Designing a minibinder against a PLAT domain-containing protein, residue by residue

The target is a PLAT domain-containing protein from Boreoeutheria, and the sequence shown may be one domain of it. PLAT domains are beta-sandwich folds, found for example in lipoxygenases and some lipases.

Target sequence: MPSYTVTVATGSQWFAGTDDYIYLSLVGSAGCSEKHLLDKPFYNDFERGAVDSYDVTVDEELGDIHLVKIEKRKYWLHDDWYLKYITLKTPSGDYVEFPCYRWITGEGEIVLRDGRVEPWLPLEYRCQMPQGFTPRYPV

The binder is a minibinder of 79 residues, and each variant below changes one or two of them.

Starting design: GLSIFEFIFEDLSEKKLKEVKKDFKKFKNKYGAEILYTPNAEPGTDVGYAVINKKYRKELEDFAVFMFKKYGAMPNRLA

The starting design meets the target mainly through its strands and its second helix. On strand 1, the binder's L2 pairs backbone to backbone with the target's S29 and lies against S29, A30 and G31. Next along, I4 covers the target's H66, F5 rests on W120, E6 forms a salt bridge with R113, and I8 reaches F133. On strands 2 and 3, E34 forms a salt bridge with the target's K69, L36 covers K69 and V111, Y49 sits over L67 and V111, and V51 meets V27. Helix 2 brings E61, A64 and V65 to the target's W120, while F68 and K69 of the binder contact Y125. Strand 4, at the binder's C-terminus, pairs its backbone with the target at W120 and E118 through P75 and R77, and L78 lies over H66, L67 and V117.

The structures here are computed models, and whether each change helps or hurts binding is likewise a computational prediction that no experiment has confirmed.

The first variant combines A41E and E61D. A41 is in a loop of the binder and makes only marginal contact with the target's R102; E61 is on helix 2, against the target's W120. The pair is expected to leave affinity about the same, so the starting design remains the current lead. E41 now forms salt bridges with the target's R102 and R136, but D61, one carbon shorter, has little hold on W120. Elsewhere, I8 gains R136 and F68 gains M129, while A64 and V65 lose W120, L2 loses A30, and the binder's D62 comes near the like-charged E124. The gains and losses may simply offset each other.

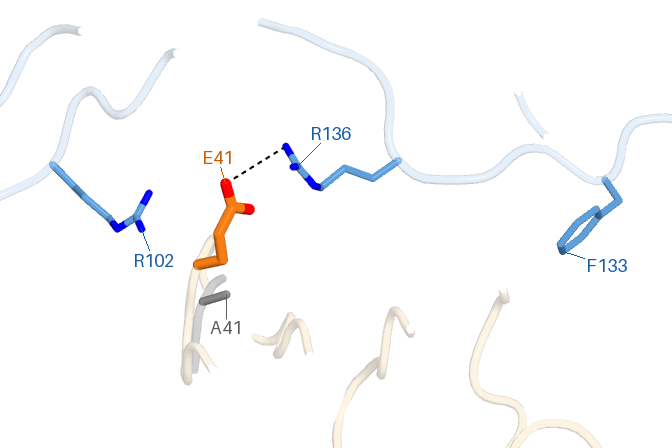
Close-up of A41E near the target's R102, F133 and R136, with the old side chain in gray, the new one in orange and target residues in blue. In every panel, a dashed line is a polar contact in that particular model; the text follows the consensus of the predictions, so the two can differ.

The next variant carries L2Y and I4N, both on strand 1. In the current lead, L2 pairs with the backbone of the target's S29 and covers S29, A30 and G31, while I4 lies against H66. Together the two mutations are predicted to impair binding by a large margin, and neither is kept. The model does not place the new side chains reliably, so their contacts can't be read. A plausible reason is that asparagine puts a polar group where isoleucine offered a greasy one, but the pair does not show which mutation does the damage.

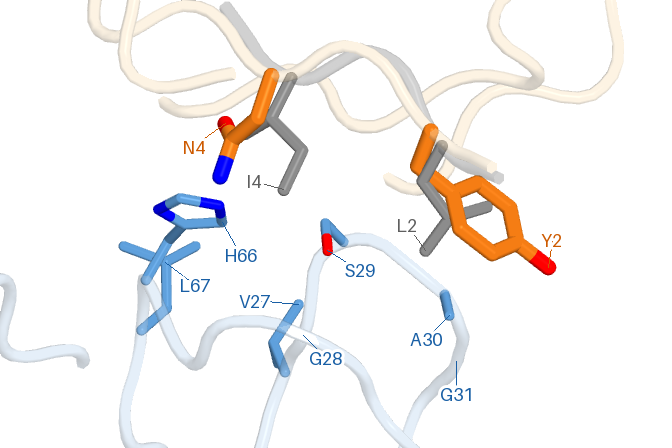
Close-up of L2Y and I4N, with the target's V27, G28, S29, A30, G31, H66 and L67.

A41Q and P75V come together in the next variant. A41 still makes only slight contact with the target's R102. P75, on strand 4, pairs its backbone with W120 and also covers W120 and L121. This variant is expected to enhance affinity, a plain gain, and both mutations carry forward into the current lead. Q41 now lies against R102. V75 keeps the backbone pairing and the contact with W120 but gives up L121, and the neighboring M74 loses M129. Valine is well suited to a strand, which may help, though the two mutations are not separated here.

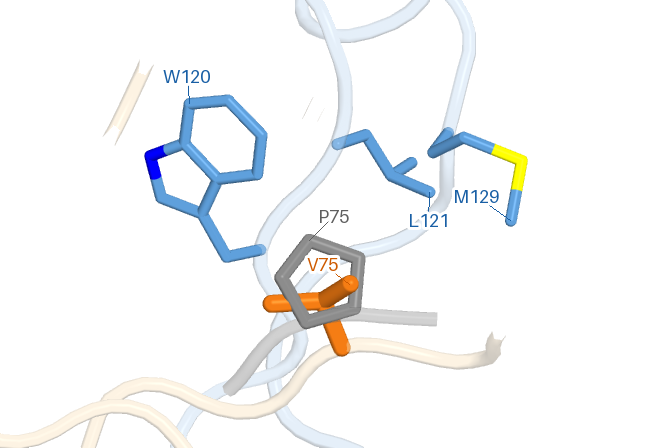
Close-up of P75V, with the target's W120, L121 and M129.

L2E returns to the start of strand 1 on its own. L2 holds the backbone of the target's S29 and covers S29, A30 and G31. The single mutation is predicted to impair binding severely, and the lead keeps leucine. E2 preserves the backbone pairing and still touches S29, but its contacts with A30 and G31 are gone. Since the pairing survives, the loss likely comes from the side chain: a charged glutamate is a poor replacement for leucine against these small residues.

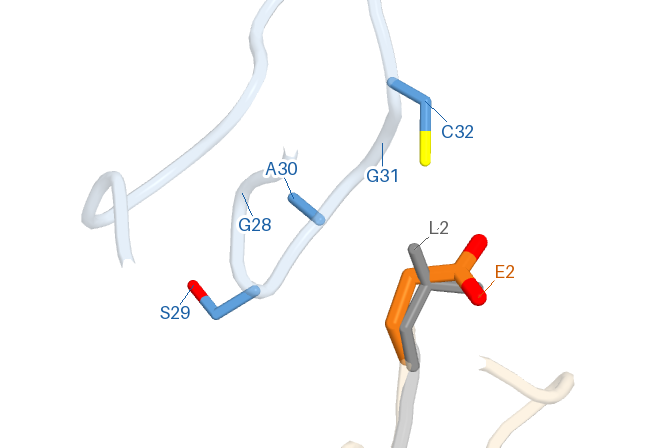
Close-up of L2E, with the target's G28, S29, A30, G31 and C32.

The next variant pairs Y49H with V75A. Y49, on strand 3, covers the target's L67 and V111. V75, on strand 4, pairs its backbone with W120 and lays its side chain on the same residue. The combination is expected to reduce affinity, so Y49 and V75 both stay. H49 keeps L67 but no longer reaches V111, and A75 keeps only the backbone pairing. Both replacements are smaller, and the loss of nonpolar contact probably matters, in a proportion the pair leaves open.

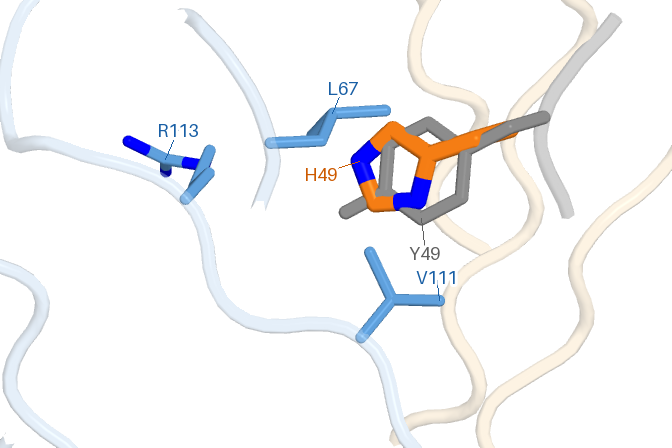
Close-up of Y49H, with the target's L67, V111 and R113.

F5A and E6G strip two neighboring side chains from strand 1. F5 rests on the target's W120, and E6 both contacts R113 and forms a salt bridge with it. Losing both is predicted to impair binding, and the current lead stands unchanged. Neither A5 nor G6 holds a steady contact with the target, the binder shifts in its modelled position, and L78 loses R113. The likely reason is the loss of an aromatic contact and a charge pair at once; the variant cannot say which counts for more.

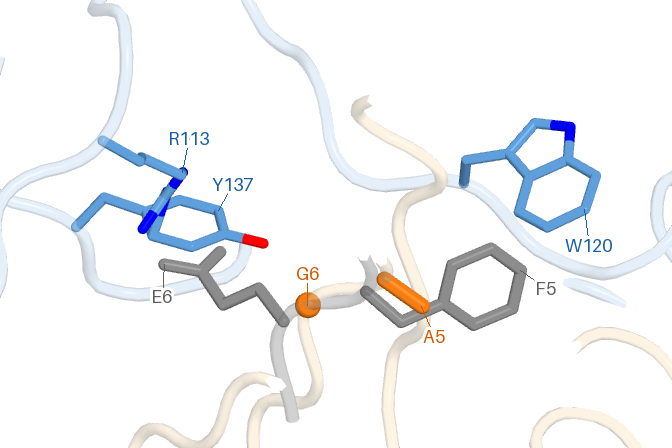
Close-up of F5A and E6G, with the target's R113, W120 and Y137.

E34L is a single mutation on strand 2. E34 forms a salt bridge with the target's K69, a pairing of opposite charges at the edge of the strand's contacts. Replacing it with leucine is expected to enhance affinity, and L34 joins the current lead. The new side chain makes only slight contact with C32, and the nearby L36 gives up its contact with K69. The contacts do not explain this gain. At most, they suggest that the salt bridge contributes little to the predicted binding.

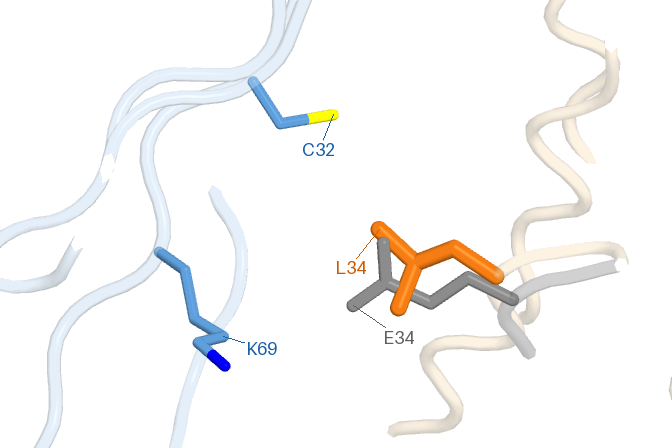
Close-up of E34L, with the target's C32 and K69.

The two ends of the chain change together in G1A and A79E. G1 grazes the target's S29 and A30, while A79, the last residue of strand 4, sits against S29 and H66. Affinity is predicted to be essentially unchanged, and the lead keeps its original ends. A1 makes the same light contacts as before. E79 stays on S29 and H66 and adds a hydrogen bond to H66. That extra bond brings no visible benefit, perhaps because it forms at a chain end, where residues are often mobile.

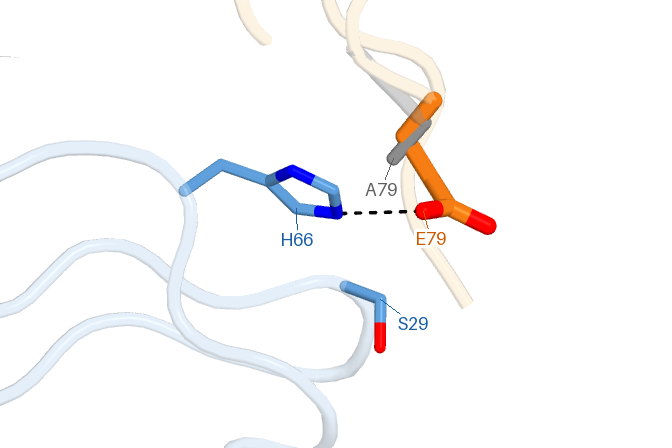
Close-up of A79E, with the target's S29 and H66.

E14K reverses a charge on helix 1. E14 has no steady contact with the target. The mutation is expected to make no real difference to affinity, and glutamate is retained. K14 does not contact the target either, so a neutral result fits a position that faces away from the interface.

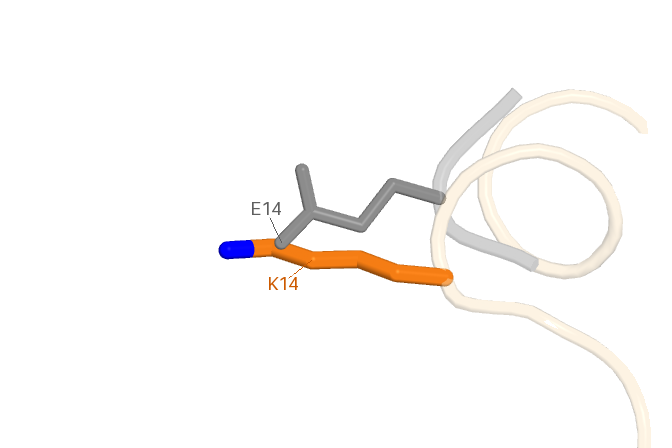
Close-up of E14K, where no target residue is close enough to be drawn.

The next variant joins E6D on strand 1 to L36W on strand 2. E6 contacts the target's R113 and forms a salt bridge with it; L36 covers V111. Together, these mutations are predicted to impair binding strongly, and the current lead keeps E6 and L36. D6 retains the salt bridge but loses the broader contact with R113. W36 spreads over V27, L67, K69 and V111. There are gains elsewhere too: Y49 meets R113, V65 meets Y125, and N76 forms a hydrogen bond with Y137, while L78 loses R113. On balance the list of contacts grows, so it does not explain the loss. Covering more of the target is not enough by itself.

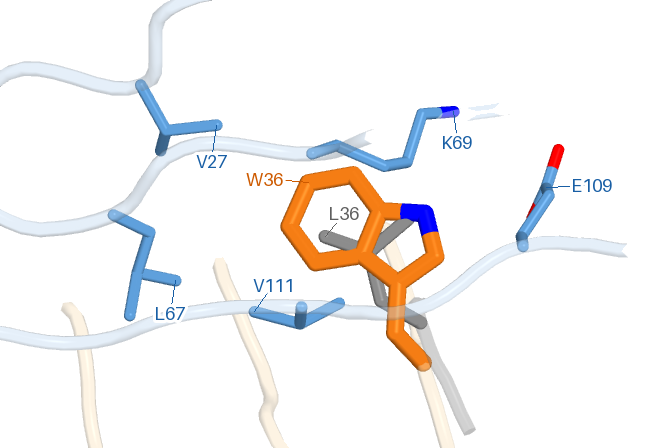
Close-up of L36W, with the target's V27, L67, K69, E109 and V111.

F24M tests another position on helix 1 with no steady target contact. The swap exchanges an aromatic side chain for a flexible, nonpolar one. Predicted binding stays about where it was, and F24 remains in the lead. M24 also makes no steady contact, although R77, on strand 4, gains W120. With the mutated residue away from the target, there is little reason to expect a strong effect.

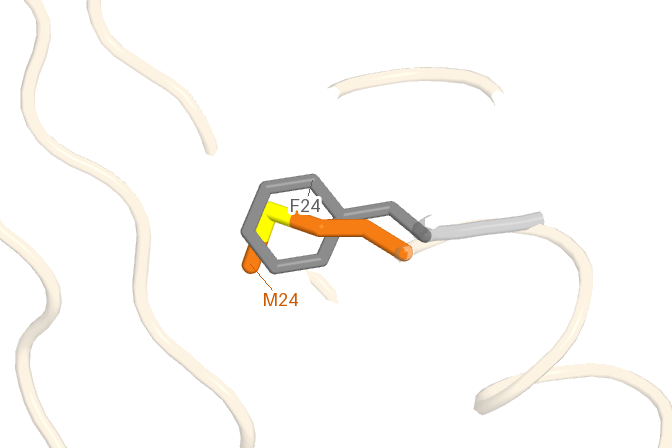
Close-up of F24M, where no target residue is close enough to be drawn.

I4M and T38V form the next pair. I4, on strand 1, covers the target's H66, and T38, on strand 2, lightly touches I110 and V111. The variant is expected to reduce affinity by a wide margin, so neither mutation is adopted. M4 contacts V27, G28 and H66, and V38 settles against I110 and V111, while L78 loses R113. Again both new side chains touch more of the target than the old ones, and the contacts leave the poor result unexplained.

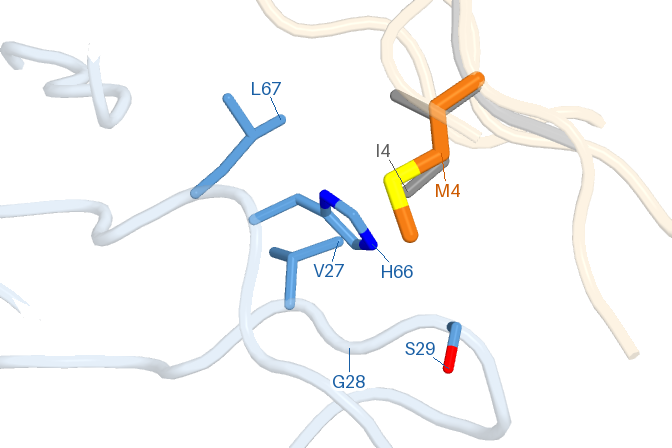
Close-up of I4M, with the target's V27, G28, S29, H66 and L67.

E6Q comes with I52V in the next variant. E6 contacts the target's R113 and forms a salt bridge with it, while I52, on strand 3, has no steady contact with the target. This pair is predicted to improve binding by a large margin, and Q6 and V52 both enter the current lead. Q6 exchanges the salt bridge for a hydrogen bond to the backbone of V139, near the target's C-terminus. I8 also gains V139, E10 forms a hydrogen bond to the backbone of R136, and D11 forms a salt bridge with R136; L78 loses R113. A neutral glutamine may allow the strand to engage this C-terminal stretch, but V52 arrives at the same time, so its share is unknown.

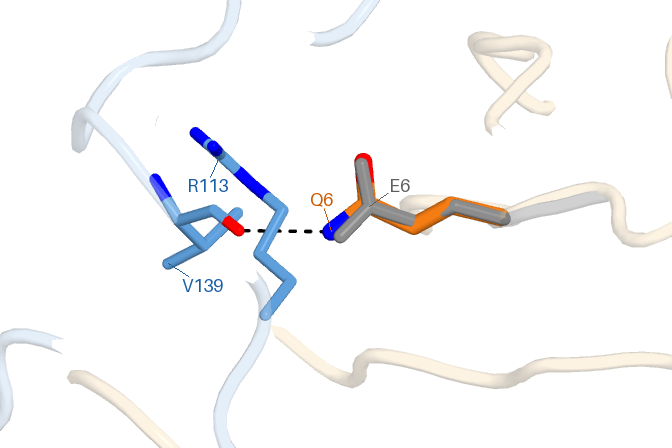
Close-up of E6Q, with the target's R113 and V139.

F68I and M74Q change two side chains that meet the same part of the target. F68, on helix 2, contacts Y125, M129 and F133; M74, on strand 4, lies against F133, T134 and P135. The two mutations together are expected to reduce affinity, and F68 and M74 remain. I68 turns to W120 instead, and Q74 finds no steady contact. Contacts with the target's C-terminal stretch weaken as well: I8 loses P135, and both E10 and D11 lose their bonds to R136. A smaller side chain and a more polar one probably suit this greasy surface less well, but their effects are not separated.

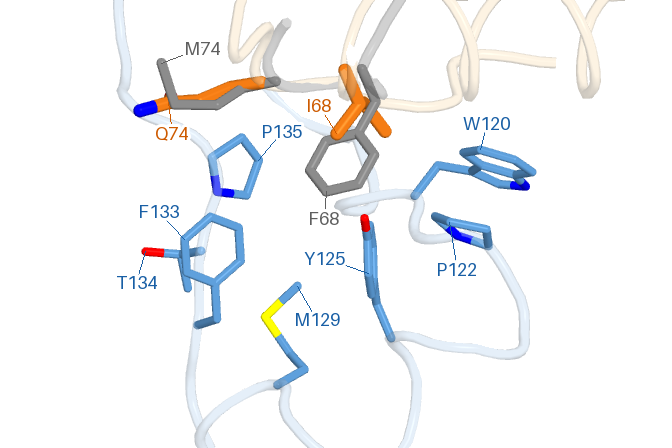
Close-up of F68I and M74Q, with the target's W120, P122, Y125, M129, F133, T134 and P135.

Q6E and Q41A restore the starting residues at two positions. In the current lead, Q6 forms a hydrogen bond to the backbone of the target's V139, and Q41 lies against R102. Reverting both is predicted to impair binding by a large margin, so both glutamines stay. E6 recovers its salt bridge with R113, and A41 has only a slight touch on R102. At the same time, I8 loses V139, and E10 and D11 lose R136. The salt bridge evidently does not make up for these losses in the prediction, though the part played by Q41 remains mixed in.

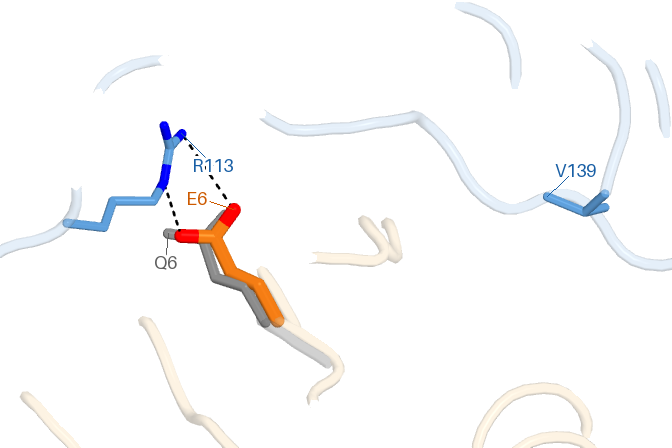
Close-up of Q6E, with the target's R113 and V139.

Q41A appears again, now with M74T. Q41 lies against the target's R102, and M74 covers F133, T134 and P135. The pair is expected to reduce affinity sharply, and the lead does not change. A41 makes only light contact with R102 and V139, and T74 has no steady contact at all. Q6 loses its hydrogen bond to V139, I8 loses P135, and E10 loses its bond to the backbone of R136. Both new side chains are shorter, which may leave this side of the interface less well held.

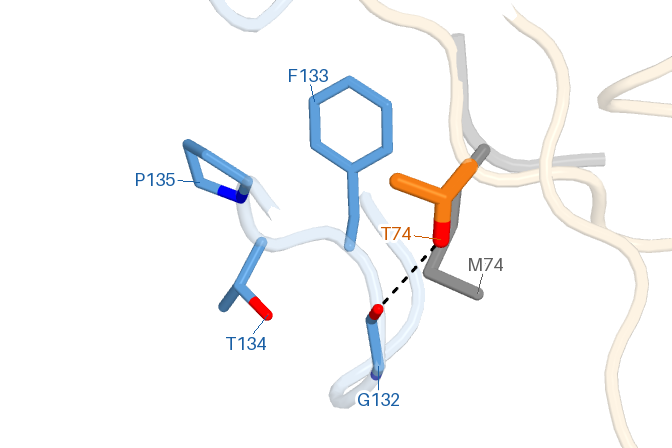
Close-up of M74T, with the target's G132, F133, T134 and P135.

M74L tests position 74 alone. M74 lies across the target's F133, T134 and P135. Even this conservative swap is predicted to impair binding, and methionine is kept. L74 makes no steady contact with the target, I8 loses P135, and E10 and D11 lose R136. Leucine is also nonpolar, so greasiness alone is not what counts here; the longer, more flexible methionine is probably better able to reach this surface.

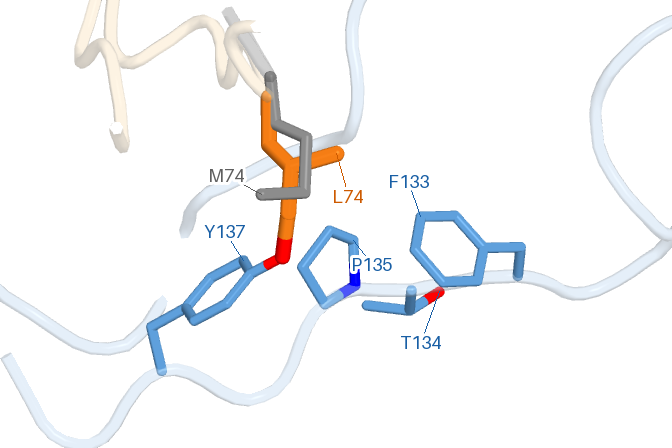
Close-up of M74L, with the target's F133, T134, P135 and Y137.

The best design overall is therefore the lead that carries E6Q, E34L, A41Q, I52V and P75V. Its predicted affinity is far better than that of the starting design, and its interface is modelled with confidence.

Final design: GLSIFQFIFEDLSEKKLKEVKKDFKKFKNKYGALILYTPNQEPGTDVGYAVVNKKYRKELEDFAVFMFKKYGAMVNRLA

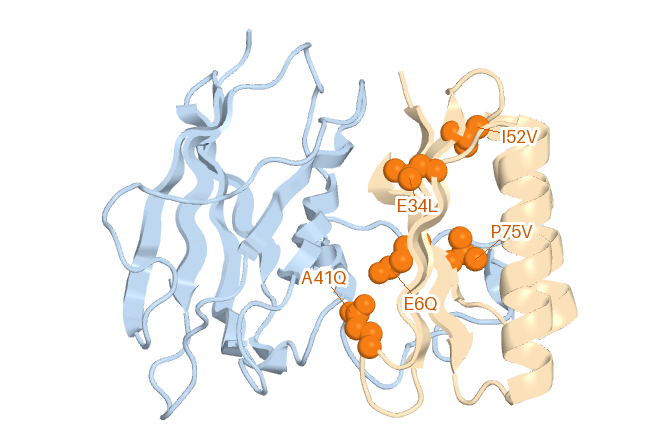
The whole final complex, with the target in pale blue, the binder in pale orange and the side chains that differ from the starting design as orange spheres.

What this target wants, as far as the predictions go, is a mostly nonpolar binder surface with a few well-placed polar groups. At the start of strand 1, they favor leucine at position 2 against the target's S29, A30 and G31; glutamate there is costly even with the backbone pairing intact. Isoleucine at position 4, over H66, is the best residue seen, although both alternatives were tried alongside another mutation. F5 and V75 both meet W120, and the variants that shrink them fare worse, again in company with other changes.

Position 6 favors a neutral glutamine that can bond to the backbone of V139. Glycine, aspartate and glutamate all appear in weaker designs, each with a second mutation or, for the original glutamate, before other changes, so the preference is strong but not isolated. The salt bridge to R113 is no guide to success, and neither is the one from E34 to K69, since leucine alone at position 34 is predicted to be better. Charge pairs on this target should be tested rather than assumed to help.

In the loop, glutamine at position 41 lies against R102 and is present in every improved lead from its first appearance; returning to alanine coincides with large predicted losses, though never on its own. On strands 2 and 3, the predictions favor keeping L36 and Y49 over V111 and L67. A bulkier tryptophan at 36 and a smaller histidine at 49 both belong to weaker variants.

Near the target's F133, T134 and P135, methionine at position 74 is the clearest requirement: leucine fails to replace it even alone, and glutamine and threonine do no better in pairs. An aromatic residue at 68 seems to suit the neighboring Y125, M129 and F133. Positions 14 and 24, away from the interface, tolerate the changes tried and offer little leverage. Above all, extra contacts should not be mistaken for better binding, because two of the variants with the largest predicted losses touch more of the target than the lead they are compared with.